# Substitutions in an antibody Fv directed at a DsrE family protein

The target was a DsrE family protein with the sequence: MKQLIILVTTLNMENLVAITDIFDGARAASDDYHVEIILTGESGIIATLQAAENGLDVKLMYSIYESMRTAKSSGVKINICERSIEWCNLNNNKLIPEIDSIVSSQYIMERSTPDTYVVYL

The starting Fv, numbered sequentially along its heavy (H:) and light (L:) chains, was: VH: EVQLVQSGAEVKKPGSSVKVSCKASGGTFSDHGYSWVRQAPGQGLEWMGVINRYYDFINYAQKFQGRVTITADESTSTAYMELSSLRSEDTAVYYCARRRPYSYYLDALLYWGQGTLVTVSS VL: NFMLTQPHSVSESPGKTVTISCTRSSGNIGRNYVQWYQQRPGSAPTTVIYDDNKRRSGVPDRFSGSIDSSSNSASLTISGLKTEDEADYYCQSADSSLLIAVFGGGTKLTVL

All structures and effects on binding described here were computed by a structure prediction model, and none was measured in the laboratory.

## CDR-H3 and the target helices

Trial 1 made the substitution H:L109F in CDR-H3, where the leucine had no persistent contact with the target. The variant came out about level with the starting design, which remained the reference, the best design so far. The phenylalanine did not engage the target either. Elsewhere, H:Y55 and H:D56 gained backbone hydrogen bonds to target K94, while some packing against target L49, A52 and E98 was lost, and these shifts may have cancelled out.

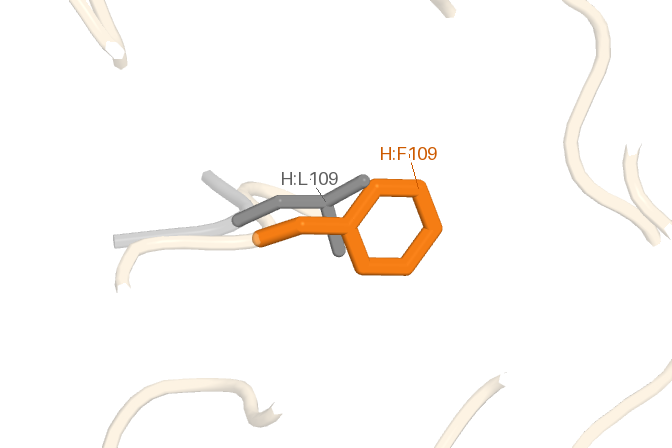
H:L109F, with the old side chain in gray and the new one in orange; target residues, blue in the close-ups, are too distant to appear here. Only one of the repeated predictions is pictured each time, with dashes for its possible hydrogen bonds; a bond that most other predictions lack is treated as absent in the text.

Trial 2 combined H:Y104V and H:Y105G. The first tyrosine had rested against target L49, A52 and Y65, and the second against target V58. The pair came out ahead in the prediction and became the reference. H:V104 kept the contact with target Y65 and met M61 and Y62, while H:G105 only grazed V58. Removing two bulky neighbouring rings may have let the loop settle differently against this hydrophobic helical surface, although neither substitution could be credited alone.

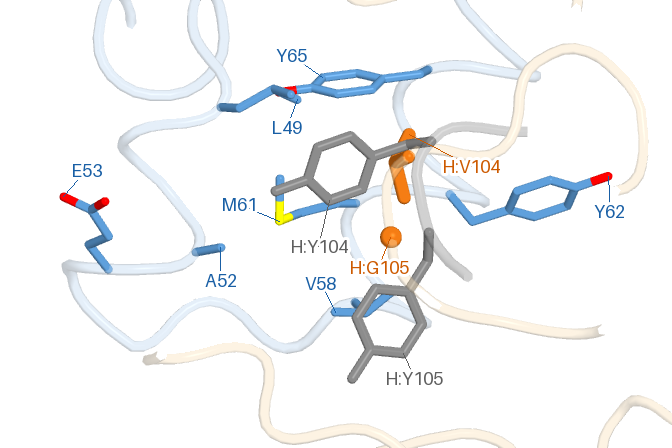
H:Y104V and H:Y105G beside target L49, A52, V58, M61, Y62 and Y65.

## Heavy-chain tyrosines around target R69, P97 and E98

Trial 3 introduced H:Y54L in CDR-H2, replacing a tyrosine that lay against the target loop residues P97 and E98 and hydrogen-bonded to E98. By the score, the variant was far inferior to the reference. It could not be placed reliably on the target, so its contacts were unknown. Leucine is hydrophobic but offers neither a flat ring to lay against proline nor a hydroxyl for the glutamate, and either loss could have mattered.

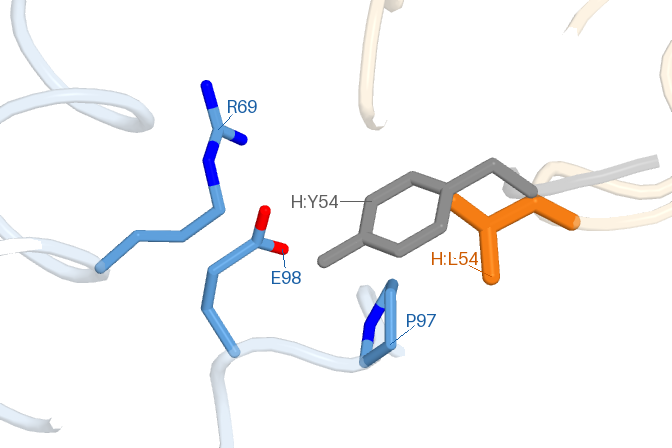
H:Y54L with target R69, P97 and E98.

In trial 4, H:Y54V put a short, β-branched side chain in place of the same tyrosine beside target P97 and E98. This design fell far behind in the prediction and yielded no dependable binding geometry. Valine was probably too short to cover the surface under the ring, and its side chain cannot form a hydrogen bond.

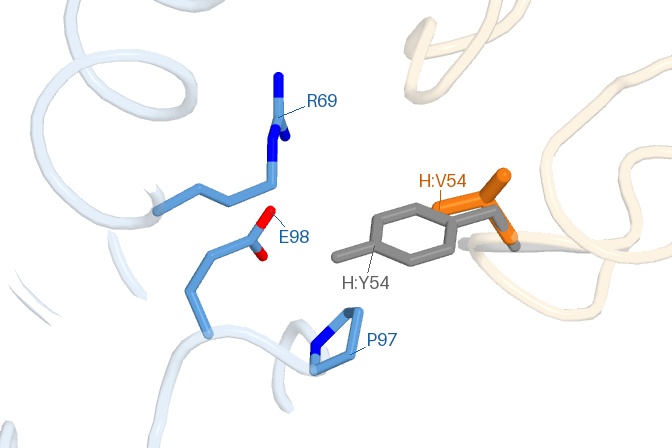
H:Y54V near target R69, P97 and E98.

Trial 5 paired H:Y54L with H:V104Y, altering both the tyrosine at target P97 and E98 and the valine at target M61, Y62 and Y65. The combination was predicted to destabilize the complex greatly, and the position of the Fv was uncertain. Since H:Y54L had been very costly by itself, the result said little about returning tyrosine to H:104.

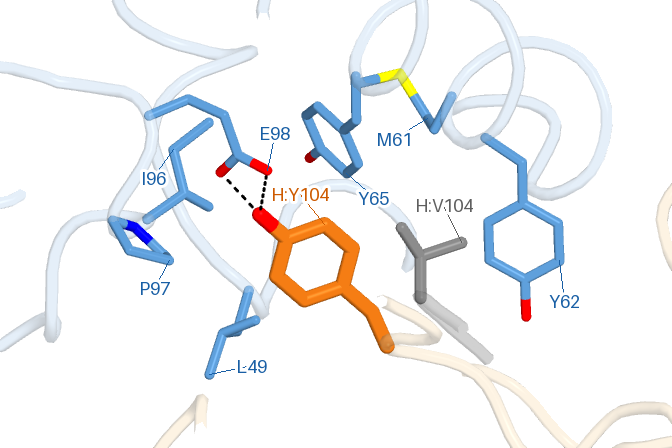
H:V104Y, with target L49, M61, Y62 and Y65 among the residues drawn.

Trial 6 tested H:Y54I, again exchanging the ring that contacted target P97 and E98. The variant ranked far below the reference, with no trustworthy model of its interface. Leucine, valine and isoleucine had now fared alike, suggesting that aliphatic bulk could not stand in for this tyrosine. None of them separated the role of the ring from that of the hydroxyl.

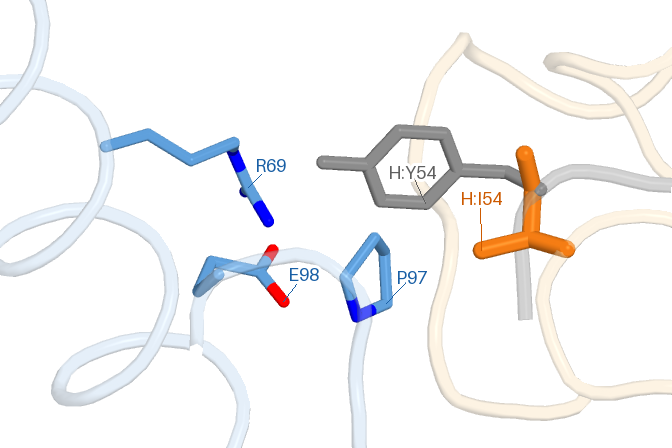
H:Y54I alongside target R69, P97 and E98.

Trial 7 changed the next two CDR-H2 residues through H:Y55M and H:D56A. H:Y55 had been nestled among target L49, Y65, I96, P97 and E98, with hydrogen bonds to R69 and E98, while H:D56 had lain against target K94 in a salt bridge. The prediction put the variant far behind and left its orientation unresolved. Methionine cannot reproduce the tyrosine's hydrogen bonding and alanine carries no charge, so the loss could have come from either site or both.

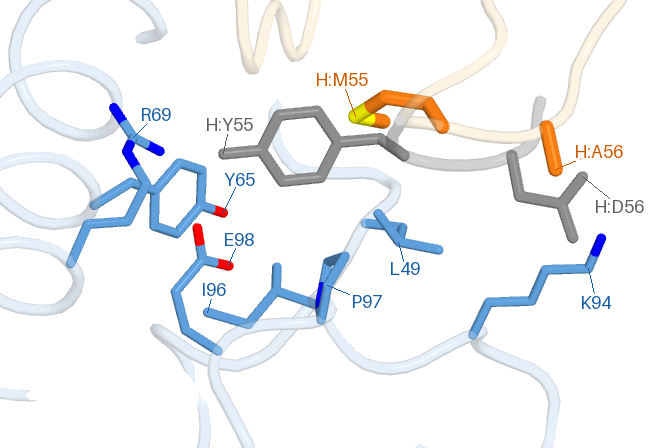
H:Y55M and H:D56A with target L49, Y65, R69, K94, I96, P97 and E98.

Trial 8 joined H:Y54L, at the contact with target P97 and E98, to H:Y102R, at a CDR-H3 tyrosine that leaned on target R69. The result was greatly inferior by the score, and no reliable complex emerged. An arginine facing R69 might have been repelled, but H:Y54L alone was enough to account for a large loss.

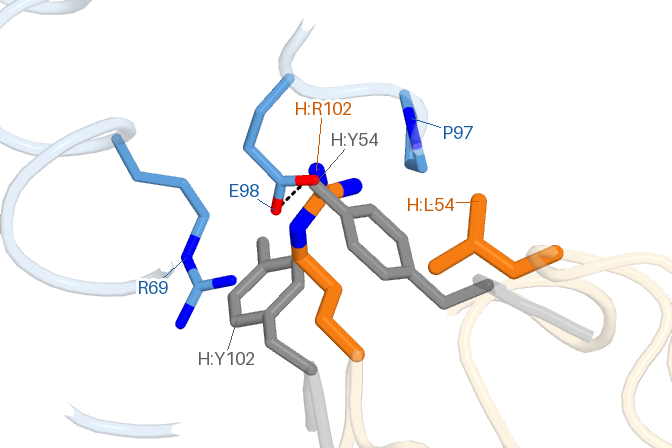
H:Y54L and H:Y102R with target R69, P97 and E98.

Trial 9 removed the side chain resting on target R69 with the single substitution H:Y102G. A large destabilization was predicted, so the design from trial 2 remained the reference. The variant's contacts could not be assigned with confidence. An aromatic ring can associate favourably with an arginine side chain, and glycine probably gave up that interaction while also loosening the loop.

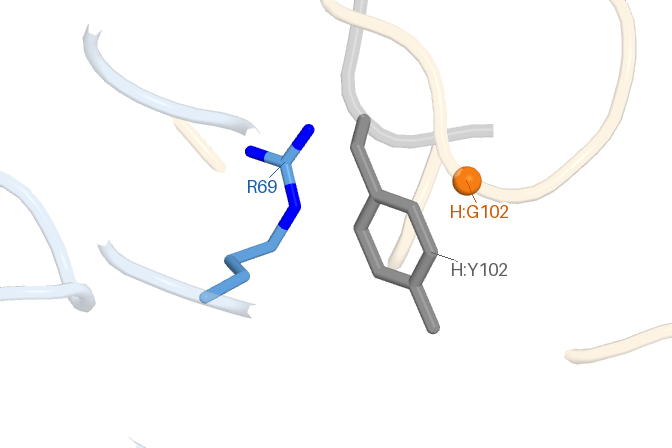
H:Y102G, superimposed on the pose of the reference, with target R69.

## The base of CDR-H3

Trial 10 reversed a charge with H:R99E, at an arginine that had no lasting contact with the target. The variant was superior by the score and was carried forward as the reference. The glutamate made no lasting contact either, so the contacts did not explain the gain. An effect on loop conformation or overall electrostatics was possible.

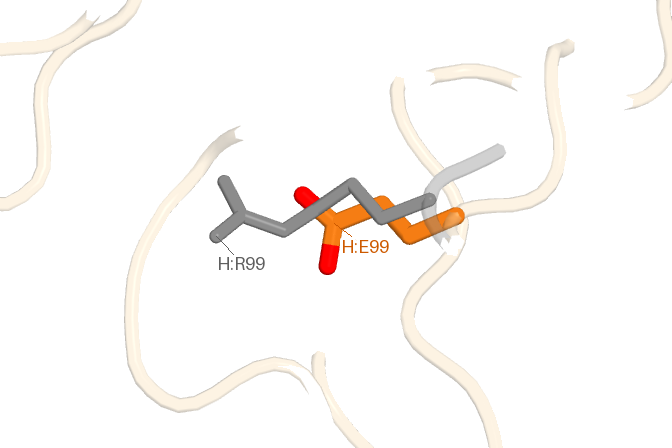
H:R99E, with no target residue near enough to be drawn.

## Heavy- and light-chain loops around target K59, Y62 and K94

Trial 11 combined H:Y55D with L:G30L in CDR-L1. The tyrosine had spanned target L49, Y65 and the I96–E98 loop segment, hydrogen-bonding to R69 and E98, and the glycine had made a backbone hydrogen bond to target K59. The pair came out far behind the new reference, without a credible docked arrangement. Aspartate would have removed the ring and brought a negative charge near target E98, whereas leucine might have distorted the backbone by K59. Their contributions could not be separated.

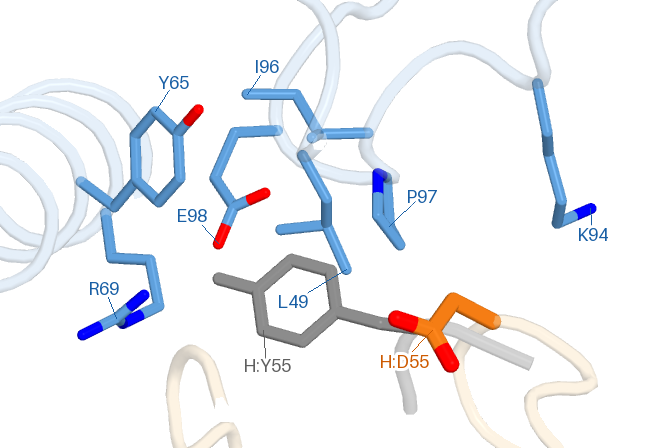
H:Y55D, superimposed on the pose of the reference, with target L49, Y65, R69, K94, I96, P97 and E98.

Trial 12 made H:V104F and L:R31Q. In the reference, the valine now touched target L49, Y62 and Y65 and formed a backbone hydrogen bond to Y62, while the CDR-L1 arginine merely brushed target G55, D57, V58 and K59. Together the substitutions were predicted to stabilize the complex, and both were kept. H:F104 preserved the valine's contacts and extended to target V58 and M61, whereas L:Q31 stayed at the fringe near D57, V58 and K59. Fuller coverage of the hydrophobic patch was a plausible reason, although a contribution from the glutamine could not be excluded.

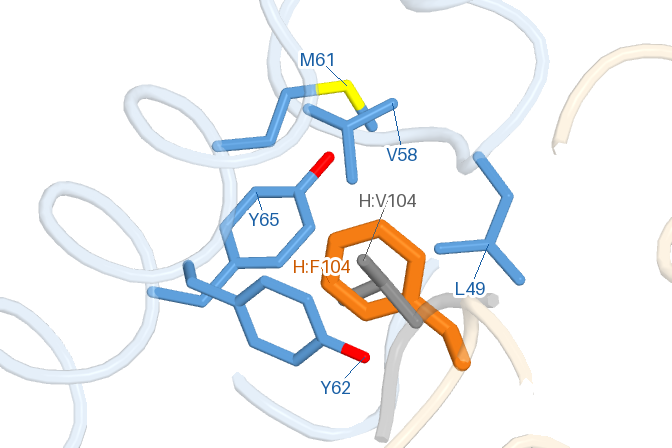
H:V104F among target L49, V58, M61, Y62 and Y65.

Trial 13 introduced H:L106Y at a CDR-H3 leucine with no regular partner on the target. The design came out ahead in the prediction and replaced the reference. The tyrosine also lacked a regular partner, leaving the improvement unexplained by contacts, though it may have supported the shape of the loop.

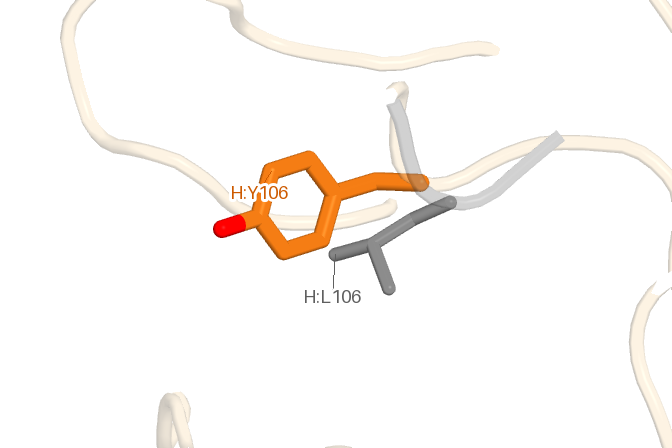
H:L106Y, with no target residue within drawing distance.

Trial 14 coupled H:R100P with L:R56L. The CDR-H3 arginine had lain against target Y62, while the CDR-L2 arginine had no sustained target contact. The score placed this variant below the reference. Neither new residue engaged the target, and Y62 also lost its hydrogen bonds with H:S103 and the backbone of H:G105. Proline restricts the backbone and may have reshaped the loop around Y62, but it was not tested apart from the light-chain substitution.

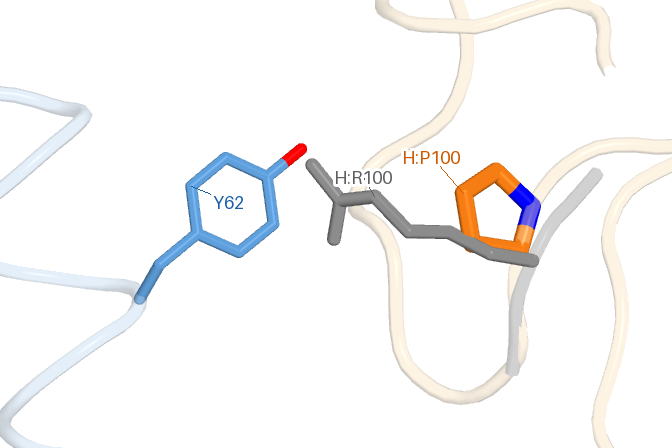
H:R100P with target Y62.

Trial 15 replaced two aspartates through H:D56Q and H:D107I. H:D56 had held target K94 by packing, a backbone hydrogen bond and a salt bridge, and H:D107 had touched and hydrogen-bonded to target Y62. The substitutions were predicted to destabilize the complex and were not retained. H:Q56 kept the packing and backbone bond but lost the salt bridge, and H:I107 made no consistent contact. Target Y62 gained a hydrogen bond with H:R100 but lost those with H:S103 and the backbones of H:F104 and H:G105. The missing charge pair, the disturbed network around Y62, or both could have been responsible.

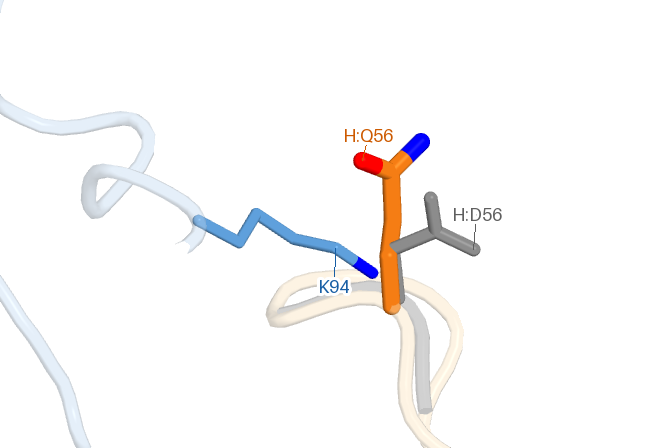
H:D56Q with target K94.

Trial 16 made H:F104L alone, at the ring that lay among target L49, V58, M61, Y62 and Y65. Leucine was inferior by the score. It retained M61, Y62 and Y65 and the backbone hydrogen bond to Y62, but no longer reached L49 or V58, and H:G105 lost its own backbone bond to Y62. The broader phenylalanine ring therefore appeared to span this patch better than leucine.

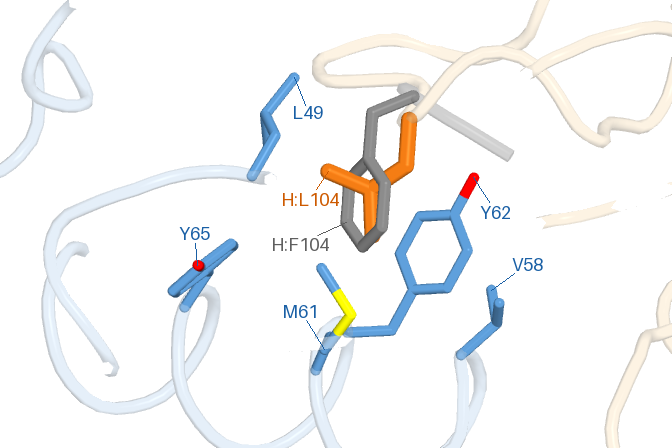
H:F104L among target L49, V58, M61, Y62 and Y65.

## The resulting interface

The best design overall arose in trial 13 and carried H:R99E, H:Y104F, H:Y105G, H:L106Y and L:R31Q relative to the start. It came out far ahead of the starting Fv, with a confidently predicted interface.

Its sequence was: VH: EVQLVQSGAEVKKPGSSVKVSCKASGGTFSDHGYSWVRQAPGQGLEWMGVINRYYDFINYAQKFQGRVTITADESTSTAYMELSSLRSEDTAVYYCARERPYSFGYDALLYWGQGTLVTVSS VL: NFMLTQPHSVSESPGKTVTISCTRSSGNIGQNYVQWYQQRPGSAPTTVIYDDNKRRSGVPDRFSGSIDSSSNSASLTISGLKTEDEADYYCQSADSSLLIAVFGGGTKLTVL

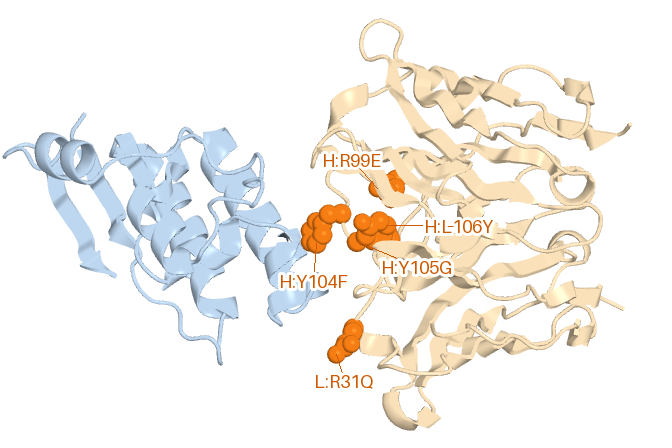
The whole final complex, with the target in pale blue, the Fv in pale orange and the side chains that differ from the start as orange spheres.

The predictions favoured a binder that met target R69, P97 and E98 with tyrosines at H:54, H:55 and H:102, and target K94 with aspartate at H:56. On the helical patch from target L49 to Y65, they preferred phenylalanine to leucine at H:104, in a loop with glycine at H:105. The favoured design surrounded target Y62 with H:R100, H:S103, H:D107 and the CDR-H3 backbone, and held target K59 through L:G30, L:Y33 and a salt bridge from L:D52. Glutamate at H:99 and tyrosine at H:106 helped without persistent contact.

The clearest substitutions to avoid were aliphatic residues at H:54 and glycine at H:102. Replacing H:Y55 or L:G30, neutralizing H:D56 or H:D107, and placing proline at H:100 were also disfavoured in the predictions, although each was tested only alongside another substitution.